Scientist: The target is 8-oxo-dGTP diphosphatase from Alteromonadales: MTSIIVNVAVGVIKKNNALFICKRANDQHQGGLWEFPGGKIEAGESVFRALKRELQEEIGITIFSSSELLTIKHDYDDKTVKLNVHVVSNFSGEAHGAEGQDNAWVSIDELDNYEFPAANVDIISAIKAKYI

The starting minibinder is: QARRSSSEARLAEFEAEFRAQAKEFISELLRKLQEIERAARKGASAKEQRKAAEDFMNLLRDFEEYQREAAEEMERLRAQQ

The two are predicted to dock like this:
């Protein structure tokens, strides 16, 4: 059985001690939970290029660099999802819900006040380990 | 050592990060060029050769856009000094 690998780019958008997070629409899988913005990496695309494309579309910013934080693998019945998580501190524009999604700037100390998918717990841990 | 103002520090940091990211673009372009050369040398199918060329051209277009956007941001940061 050949497992399909789906590569996803995830952007931890950091301004000072705050991170930008978005809320999934209530009518989607795991709707109502918070997440970091991002999306699928297309064939031939680097993580940075995928983030640049997705963040422009989703939150209206133009990024100029990113740095690796961690990679997370989640195995499912018919696929493996790889989360390529990068920190983005160098961008222009004002982050907002360009697709109409709820969003917030949240200090690292207040992340526990927001409900994230269980799959993203390692991202929260990595952020705290790097910045606290 | 003379300390830079907050605006000067921000511009210098942006320029350093731009150069590092541009280096990554260039490294990626070189790898895709090597893929094109390898495909041609091995006599790969027309479809495979077209795909390699498309990947290179898409990356080149992305790099050109990135450079234009970075130049605009550098001008904005300079205007703040």
């Amino acid at each position: 059985m050949t497992s399909i690998i789906v590569n996803v780019a995830v952007g931890v958008i950091k301004k000072n001690n705050a991170l930008f997070i978005c809320k999934r629409a209530n009518d989607q899988h795991q709707g109502g939970l918070w997440e970091f913005p991002g999306g699928k990496i297309e064939a031939g695309e680097s993580v940075f290029r995928a983030l640049k494309r997705e963040l422009q579309e989703e939150i209206g910013i133009t990024i100029f660099s990113s740095s690796e934080l961690l990679t997370i693998k989640h195995d499912y019945d018919d696929k493996t999802v790889k989360l390529n998580v990068h920190v983005v501190s160098n961008f222009s524009g004002e982050a907002h819900g360009a697709e109409g999604q709820d969003n917030a700037w949240v200090s690292i100390d207040e992340l526990d006040n927001y409900e994230f998918p269980a799959a993203n717990v390692d991202i929260i841990s990595a952020i705290k380990a790097k910045y606290i | 050592q003379a300390r830079r103002s907050s605006s000067e520090a921000r511009l210098a940091e942006f320029e350093a990060e731009f150069r590092a990211q541009a280096k990554e673009f260039i490294s990626e372009l070189l790898r895709k060029l090597q893929e094109i050369e390898r495909a041609a040398r091995k006599g790969a199918s027309a479809k495979e050769q077209r795909k390699a060329a498309e990947d290179f051209m898409n990356l080149l277009r992305d790099f050109e856009e990135y450079q234009r956007e970075a130049a605009e941001e550098m001008e904005r940061l300079r205007a703040q000094q």

Colleague: The structures and binding effects here, however plausible, are computed rather than measured.

Scientist: Would Gln21Ser with Glu65Asp bind more weakly than the starting design, or more strongly?

Colleague: Much more weakly, the predictions say. On the binder's first helix, Gln21 rests against target Phe48, while serine reaches only target Ser65. On the second helix, shortening Glu65 removes a faint touch with target Lys52. Uncovering the aromatic ring seems the likelier cost.

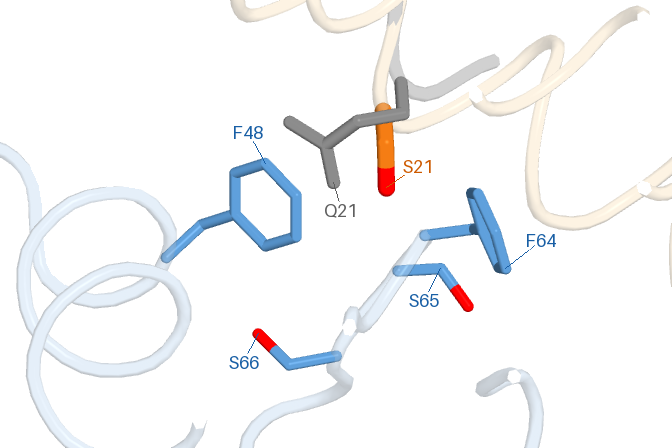
Gln21Ser near target Phe48 and Ser65, with the old side chain gray, the new one orange and target residues blue. Throughout, dashed lines are the polar contacts of just the one model drawn; only those that persist from model to model count as bonds in the text.

Scientist: Is Tyr66Leu with Glu69Gly better, worse or a tie?

Colleague: Far worse, with no reliable binding position predicted. Binder Tyr66 lies against target Phe48, Lys52 and Phe64 and hydrogen-bonds to the Phe64 backbone, while binder Glu69 forms a salt bridge with Lys52. Leucine cannot make that hydrogen bond, and glycine has no charge, so either could be responsible.

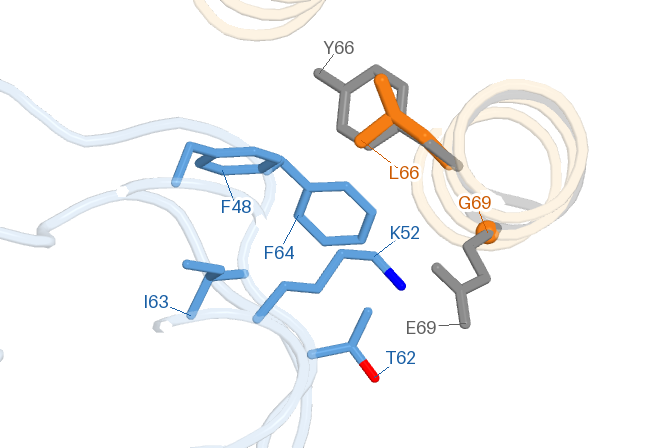
Tyr66Leu and Glu69Gly beside target Phe48, Lys52 and Phe64.

Scientist: Is it a worse binder after Glu28Lys and Glu73Asp?

Colleague: Yes, it is predicted to be much worse, and its placement becomes uncertain. Binder Glu28 pairs with target Arg49, so lysine probably turns attraction into repulsion. Binder Glu73 leans on target Phe64, and shortening it may contribute.

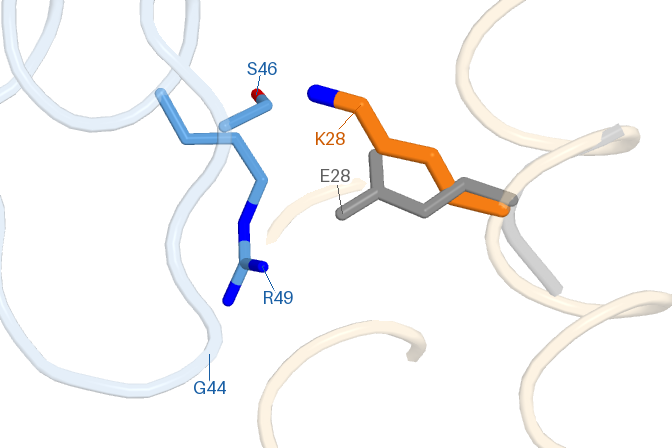
Glu28Lys near target Arg49.

Scientist: How do you rate Gln21Ser with Lys23Arg?

Colleague: Very harmful, most likely. Binder position 23 makes no lasting contact with either side chain. Ser21 again gives up target Phe48, and the binder's Glu28 loses its salt bridge to target Arg49. Suspicion falls on the serine.

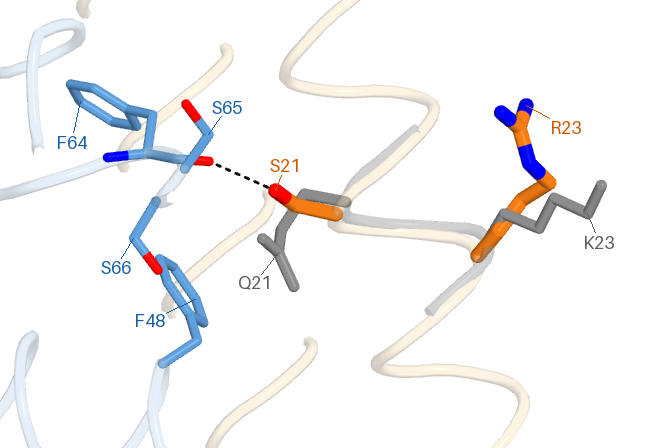
Gln21Ser and Lys23Arg, with target Phe48, Phe64 and Ser65.

Scientist: Are Glu17Thr and Gln21Met predicted to make a better binder?

Colleague: Yes, predicted better, and this becomes the best design so far. Binder Met21 keeps the contact with target Phe48 and adds target Ser65. Its flexible, nonpolar chain plausibly suits the ring better than an amide does. Binder Thr17 gives up glutamate's hydrogen bonds to target Ser65 and Asn90, so those appear dispensable, though neither substitution can take sole credit.

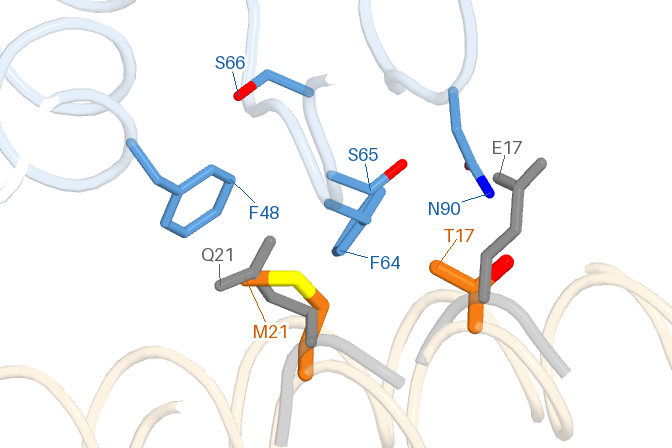
Glu17Thr and Gln21Met near target Phe48, Ser65 and Asn90.

Scientist: Building on that, would Leu59Thr with Glu65Gly weaken binding or strengthen it?

Colleague: Weaken it greatly, in the model. Binder Leu59 sits against target Arg49, which threonine only grazes, and binder Lys32 now lies near that arginine's like charge. Gly65 loses light contacts with target Lys52 and Gln56. Both new residues favor helices less, which may matter more than the contacts.

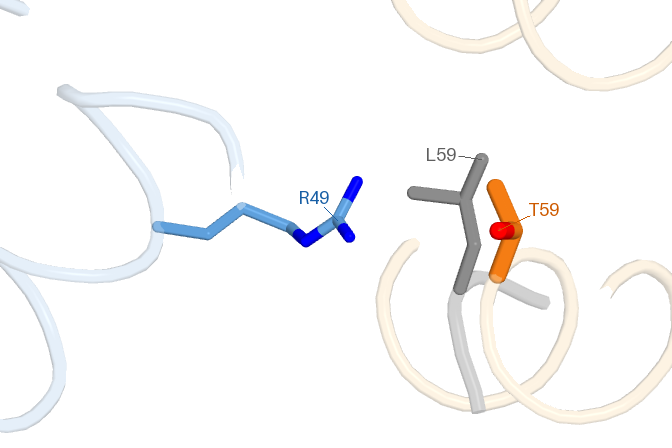
Leu59Thr beside target Arg49.

Scientist: Better, worse or a tie for Glu65Asp with Tyr66Phe?

Colleague: Predicted far worse, without a dependable docking arrangement. Phenylalanine keeps the ring at binder position 66 but lacks the hydroxyl for bonding to the backbone of target Phe64. That is a plausible cause, although aspartate also shortens a side chain that brushes target Lys52 and Gln56.

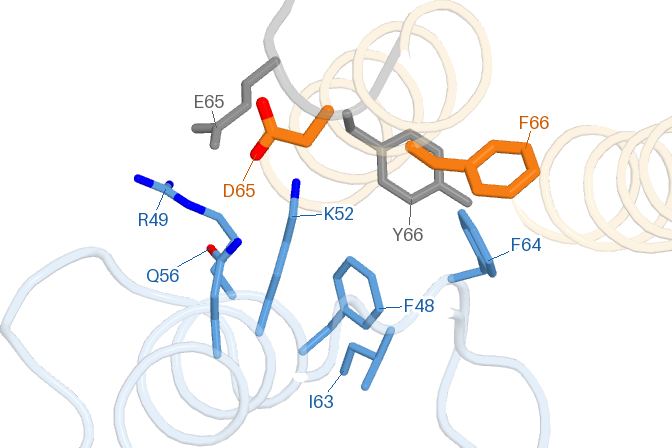
Glu65Asp and Tyr66Phe near target Lys52, Gln56 and Phe64.

Scientist: Do Leu59Ser and Glu73Ala leave it a worse binder?

Colleague: Yes, much worse by prediction. Binder Ser59 loses touch with target Arg49, while Ala73 still meets target Phe64 as the glutamate does. Serine's weaker helix preference or alanine's smaller surface could matter, but the contacts don't settle it.

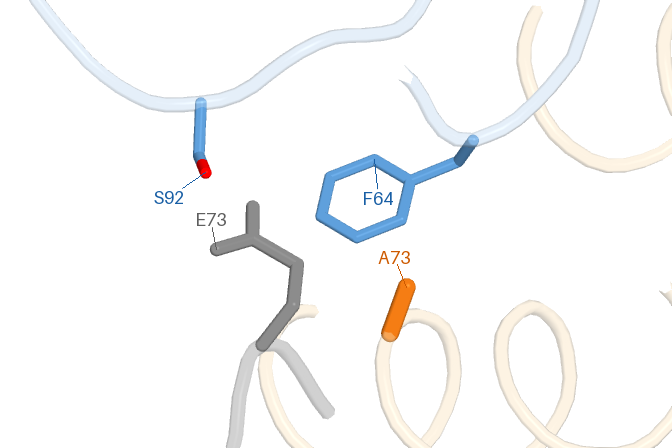
Glu73Ala near target Phe64 and Ser92.

Scientist: What is your rating of Met21Ser with Asp55Glu?

Colleague: Strongly harmful, as modelled. Binder position 21 trades target Phe48 and Ser65 for Phe64, and binder Phe14 leaves target Asn90. Glu55 loses only slight contacts with target Ala43 and Gly44. Again, serine looks too short for this site.

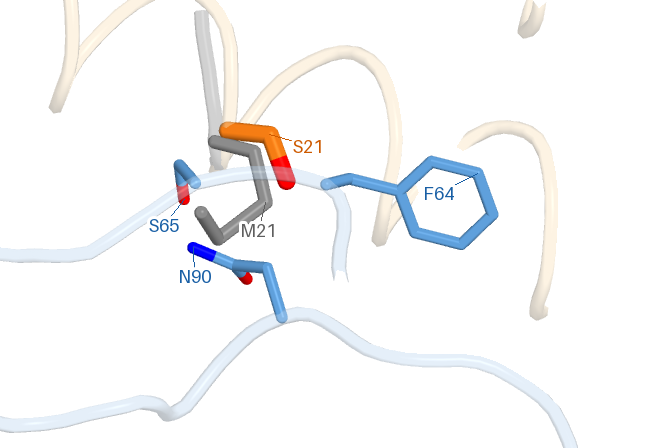
Met21Ser near target Phe64, Ser65 and Asn90.

Scientist: Is Leu59Ala with Tyr66Leu the better binder?

Colleague: No, predicted far worse. Binder Ala59 only skims target Arg49. Leu66 fits against target Phe48, Lys52 and Phe64, but the backbone hydrogen bond is gone, suggesting that nonpolar bulk alone cannot replace the binder's tyrosine.

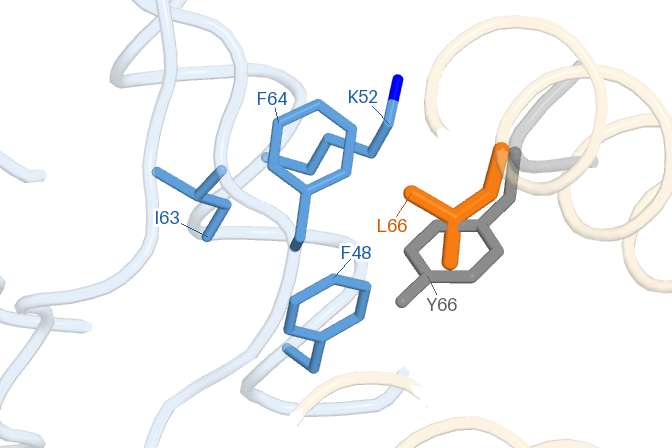
Tyr66Leu among target Phe48, Lys52 and Phe64.

Scientist: Weaker or stronger with Thr17Gln and Tyr66Phe?

Colleague: Much weaker, most likely. Binder Gln17 gains a hydrogen bond to target Asn90, and Phe66 keeps the contacts with target Phe48 and Phe64. The evident loss is tyrosine's bond to the target backbone, which the new bond apparently cannot offset.

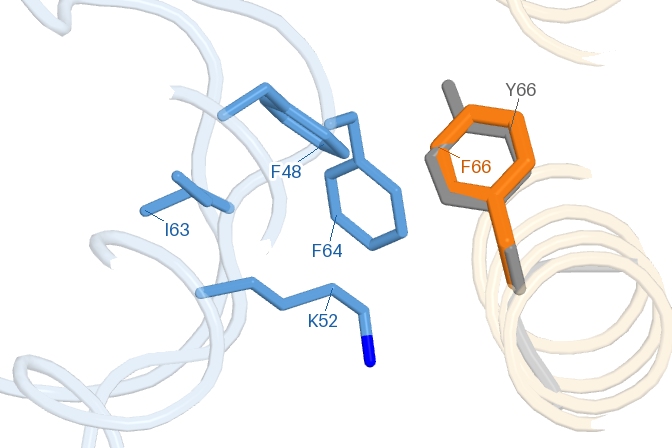
Tyr66Phe beside target Phe48 and Phe64.

Scientist: How would you tag Leu59Ala with Glu69Asp: better, worse or tie?

Colleague: Better, by prediction, so both carry into the best design so far. Binder Asp69 keeps the salt bridge to target Lys52 and the contact with target Thr62. Ala59 hardly reaches target Arg49, but binder Asp62 now nestles against it. Some like charges also draw close, so the contacts don't fully explain the gain. Leucine is evidently dispensable, which points to Tyr66Leu in the earlier pairing with Ala59.

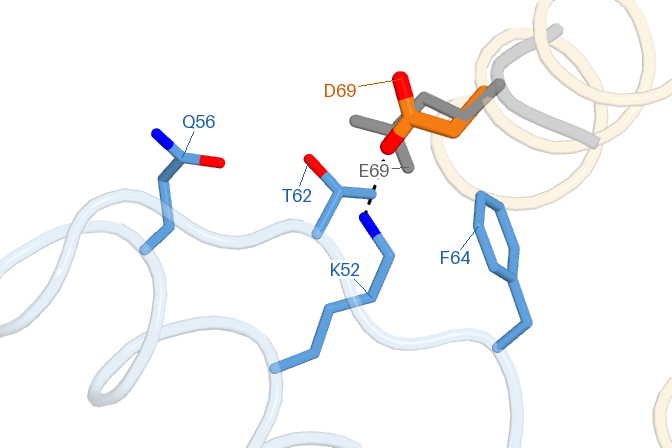
Glu69Asp near target Lys52 and Thr62.

Scientist: Is that design a worse binder after Thr17Met and Phe25His?

Colleague: Yes, it is expected to bind far worse. Binder Phe25 covers target Phe48 and Arg49. The more polar histidine instead hydrogen-bonds to the backbone of target Phe64, and the binder shifts. Met17 reaches Phe64, but Met21 comes off Phe48 and Ser65, so the first helix seems to lose its seat.

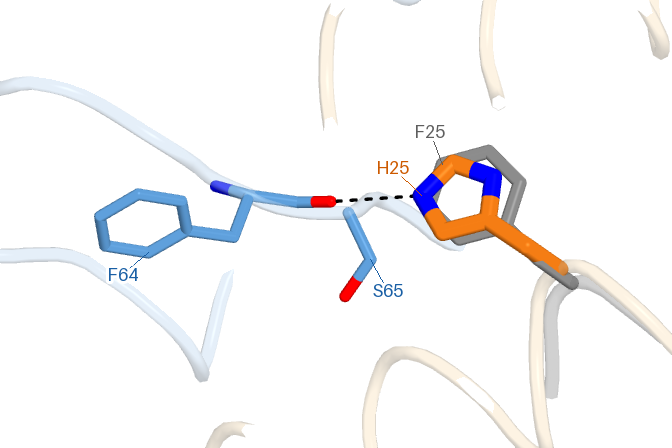
Phe25His near target Phe64 and Ser65.

Scientist: How does Thr17Met rate alongside Ala20Glu?

Colleague: Neutral, most likely, so neither is kept. Binder Met17 rests on target Phe64 and Ser65, which threonine only brushes, and position 20 stays clear of the target. Since methionine is tolerated here, Phe25His probably caused the previous drop.

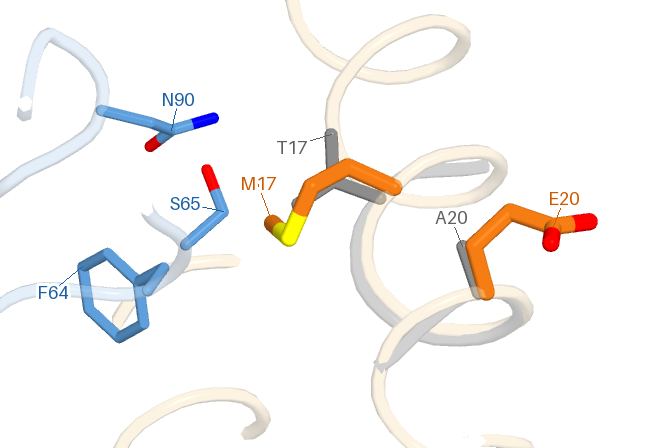
Thr17Met and Ala20Glu, with target Phe64, Ser65 and Asn90.

Scientist: Does Ala20Glu with Met21Ser come out ahead?

Colleague: No, predicted far worse, and the model cannot place the binder with confidence. Glu20 is tolerated in the previous candidate, so the likely cause is losing binder Met21 from target Phe48 and Ser65.

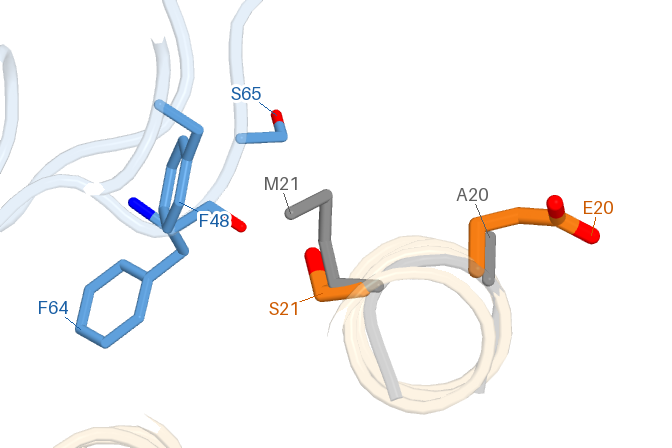
Ala20Glu and Met21Ser, with target Phe48, Phe64 and Ser65.

Scientist: Would Glu8Gln with Thr17Met bind more weakly or more strongly?

Colleague: Probably neither, as the predictions are roughly equal. Binder position 8 stays off the interface, and Met17 again lies on target Phe64 and Ser65 without evident benefit. The best design so far stands.

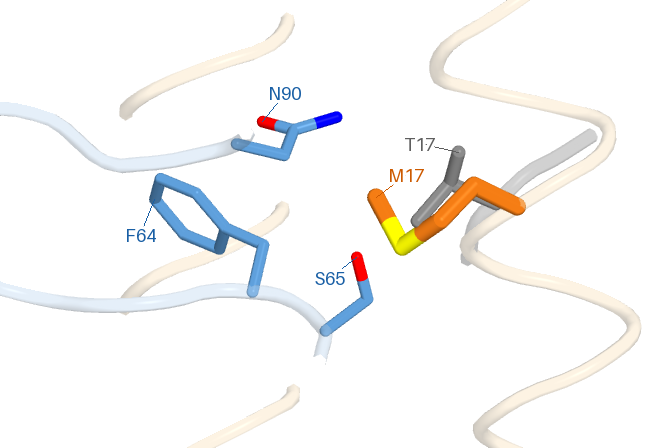
Thr17Met near target Phe64 and Ser65.

Scientist: Is Asn58Asp with Tyr66Phe better, worse or tied?

Colleague: Far worse, with no trustworthy complex predicted. Binder Asn58 is just within reach of target Arg49, so an acid there might seem attractive. But this candidate also removes the Tyr66 hydroxyl, the likelier culprit given the other phenylalanine results.

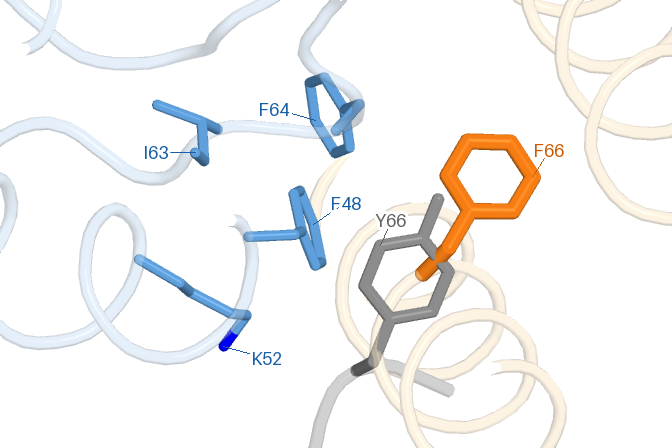
Tyr66Phe near target Phe48, Lys52 and Phe64.

Scientist: Do Met21Ser and Phe25His make it a worse binder?

Colleague: Yes, predicted worse. The binder shifts, with Ser21 and Glu24 hydrogen-bonding to target Ser65, and His25 to the backbone of target Phe64. His25 still touches target Phe48, but binder Glu28 loses target Arg49, and binder Lys32 its bond to the target Gly44 backbone. The new polar contacts apparently don't repay the losses.

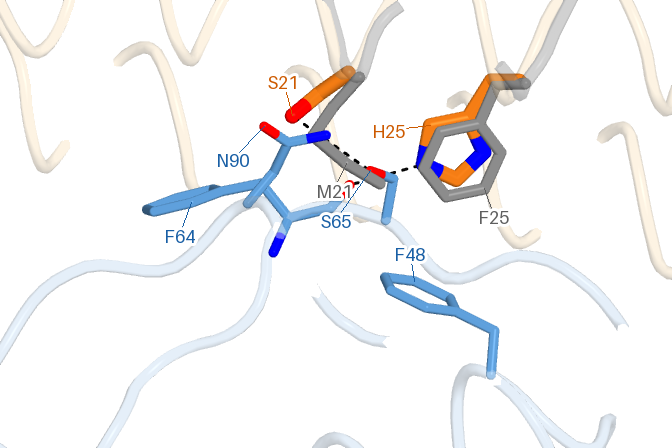
Met21Ser and Phe25His near target Phe48, Phe64 and Ser65.

Scientist: Which design is best overall?

Colleague: The one carrying Glu17Thr, Gln21Met, Leu59Ala and Glu69Asp, predicted to bind far better than the start, with a confidently modelled interface: QARRSSSEARLAEFEATFRAMAKEFISELLRKLQEIERAARKGASAKEQRKAAEDFMNALRDFEEYQRDAAEEMERLRAQQ

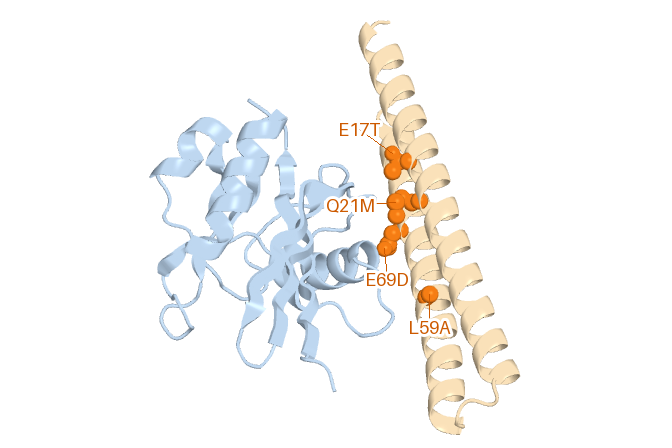
The final complex, with the target pale blue, the binder pale orange and side chains that differ from the start as orange spheres.

Scientist: So what does this target want from a binder?

Colleague: The predictions favor large, mostly nonpolar side chains around target Phe48 and Phe64, supplied by binder Phe14, Met21, Phe25 and Tyr66. The tyrosine also hydrogen-bonds to the target backbone. They favor acids facing the target's basic residues, with binder Glu28 and Asp62 at Arg49, and Asp69 at Lys52. Binder position 17 accepts threonine or methionine, and alanine suffices at 59.

They disfavor serine at 21, histidine at 25, and leucine or phenylalanine at 66. Reversing the charge at 28, putting glycine in the second helix and shortening Glu65 or Glu73 also look risky, though each comes paired with another substitution, so the blame is less certain.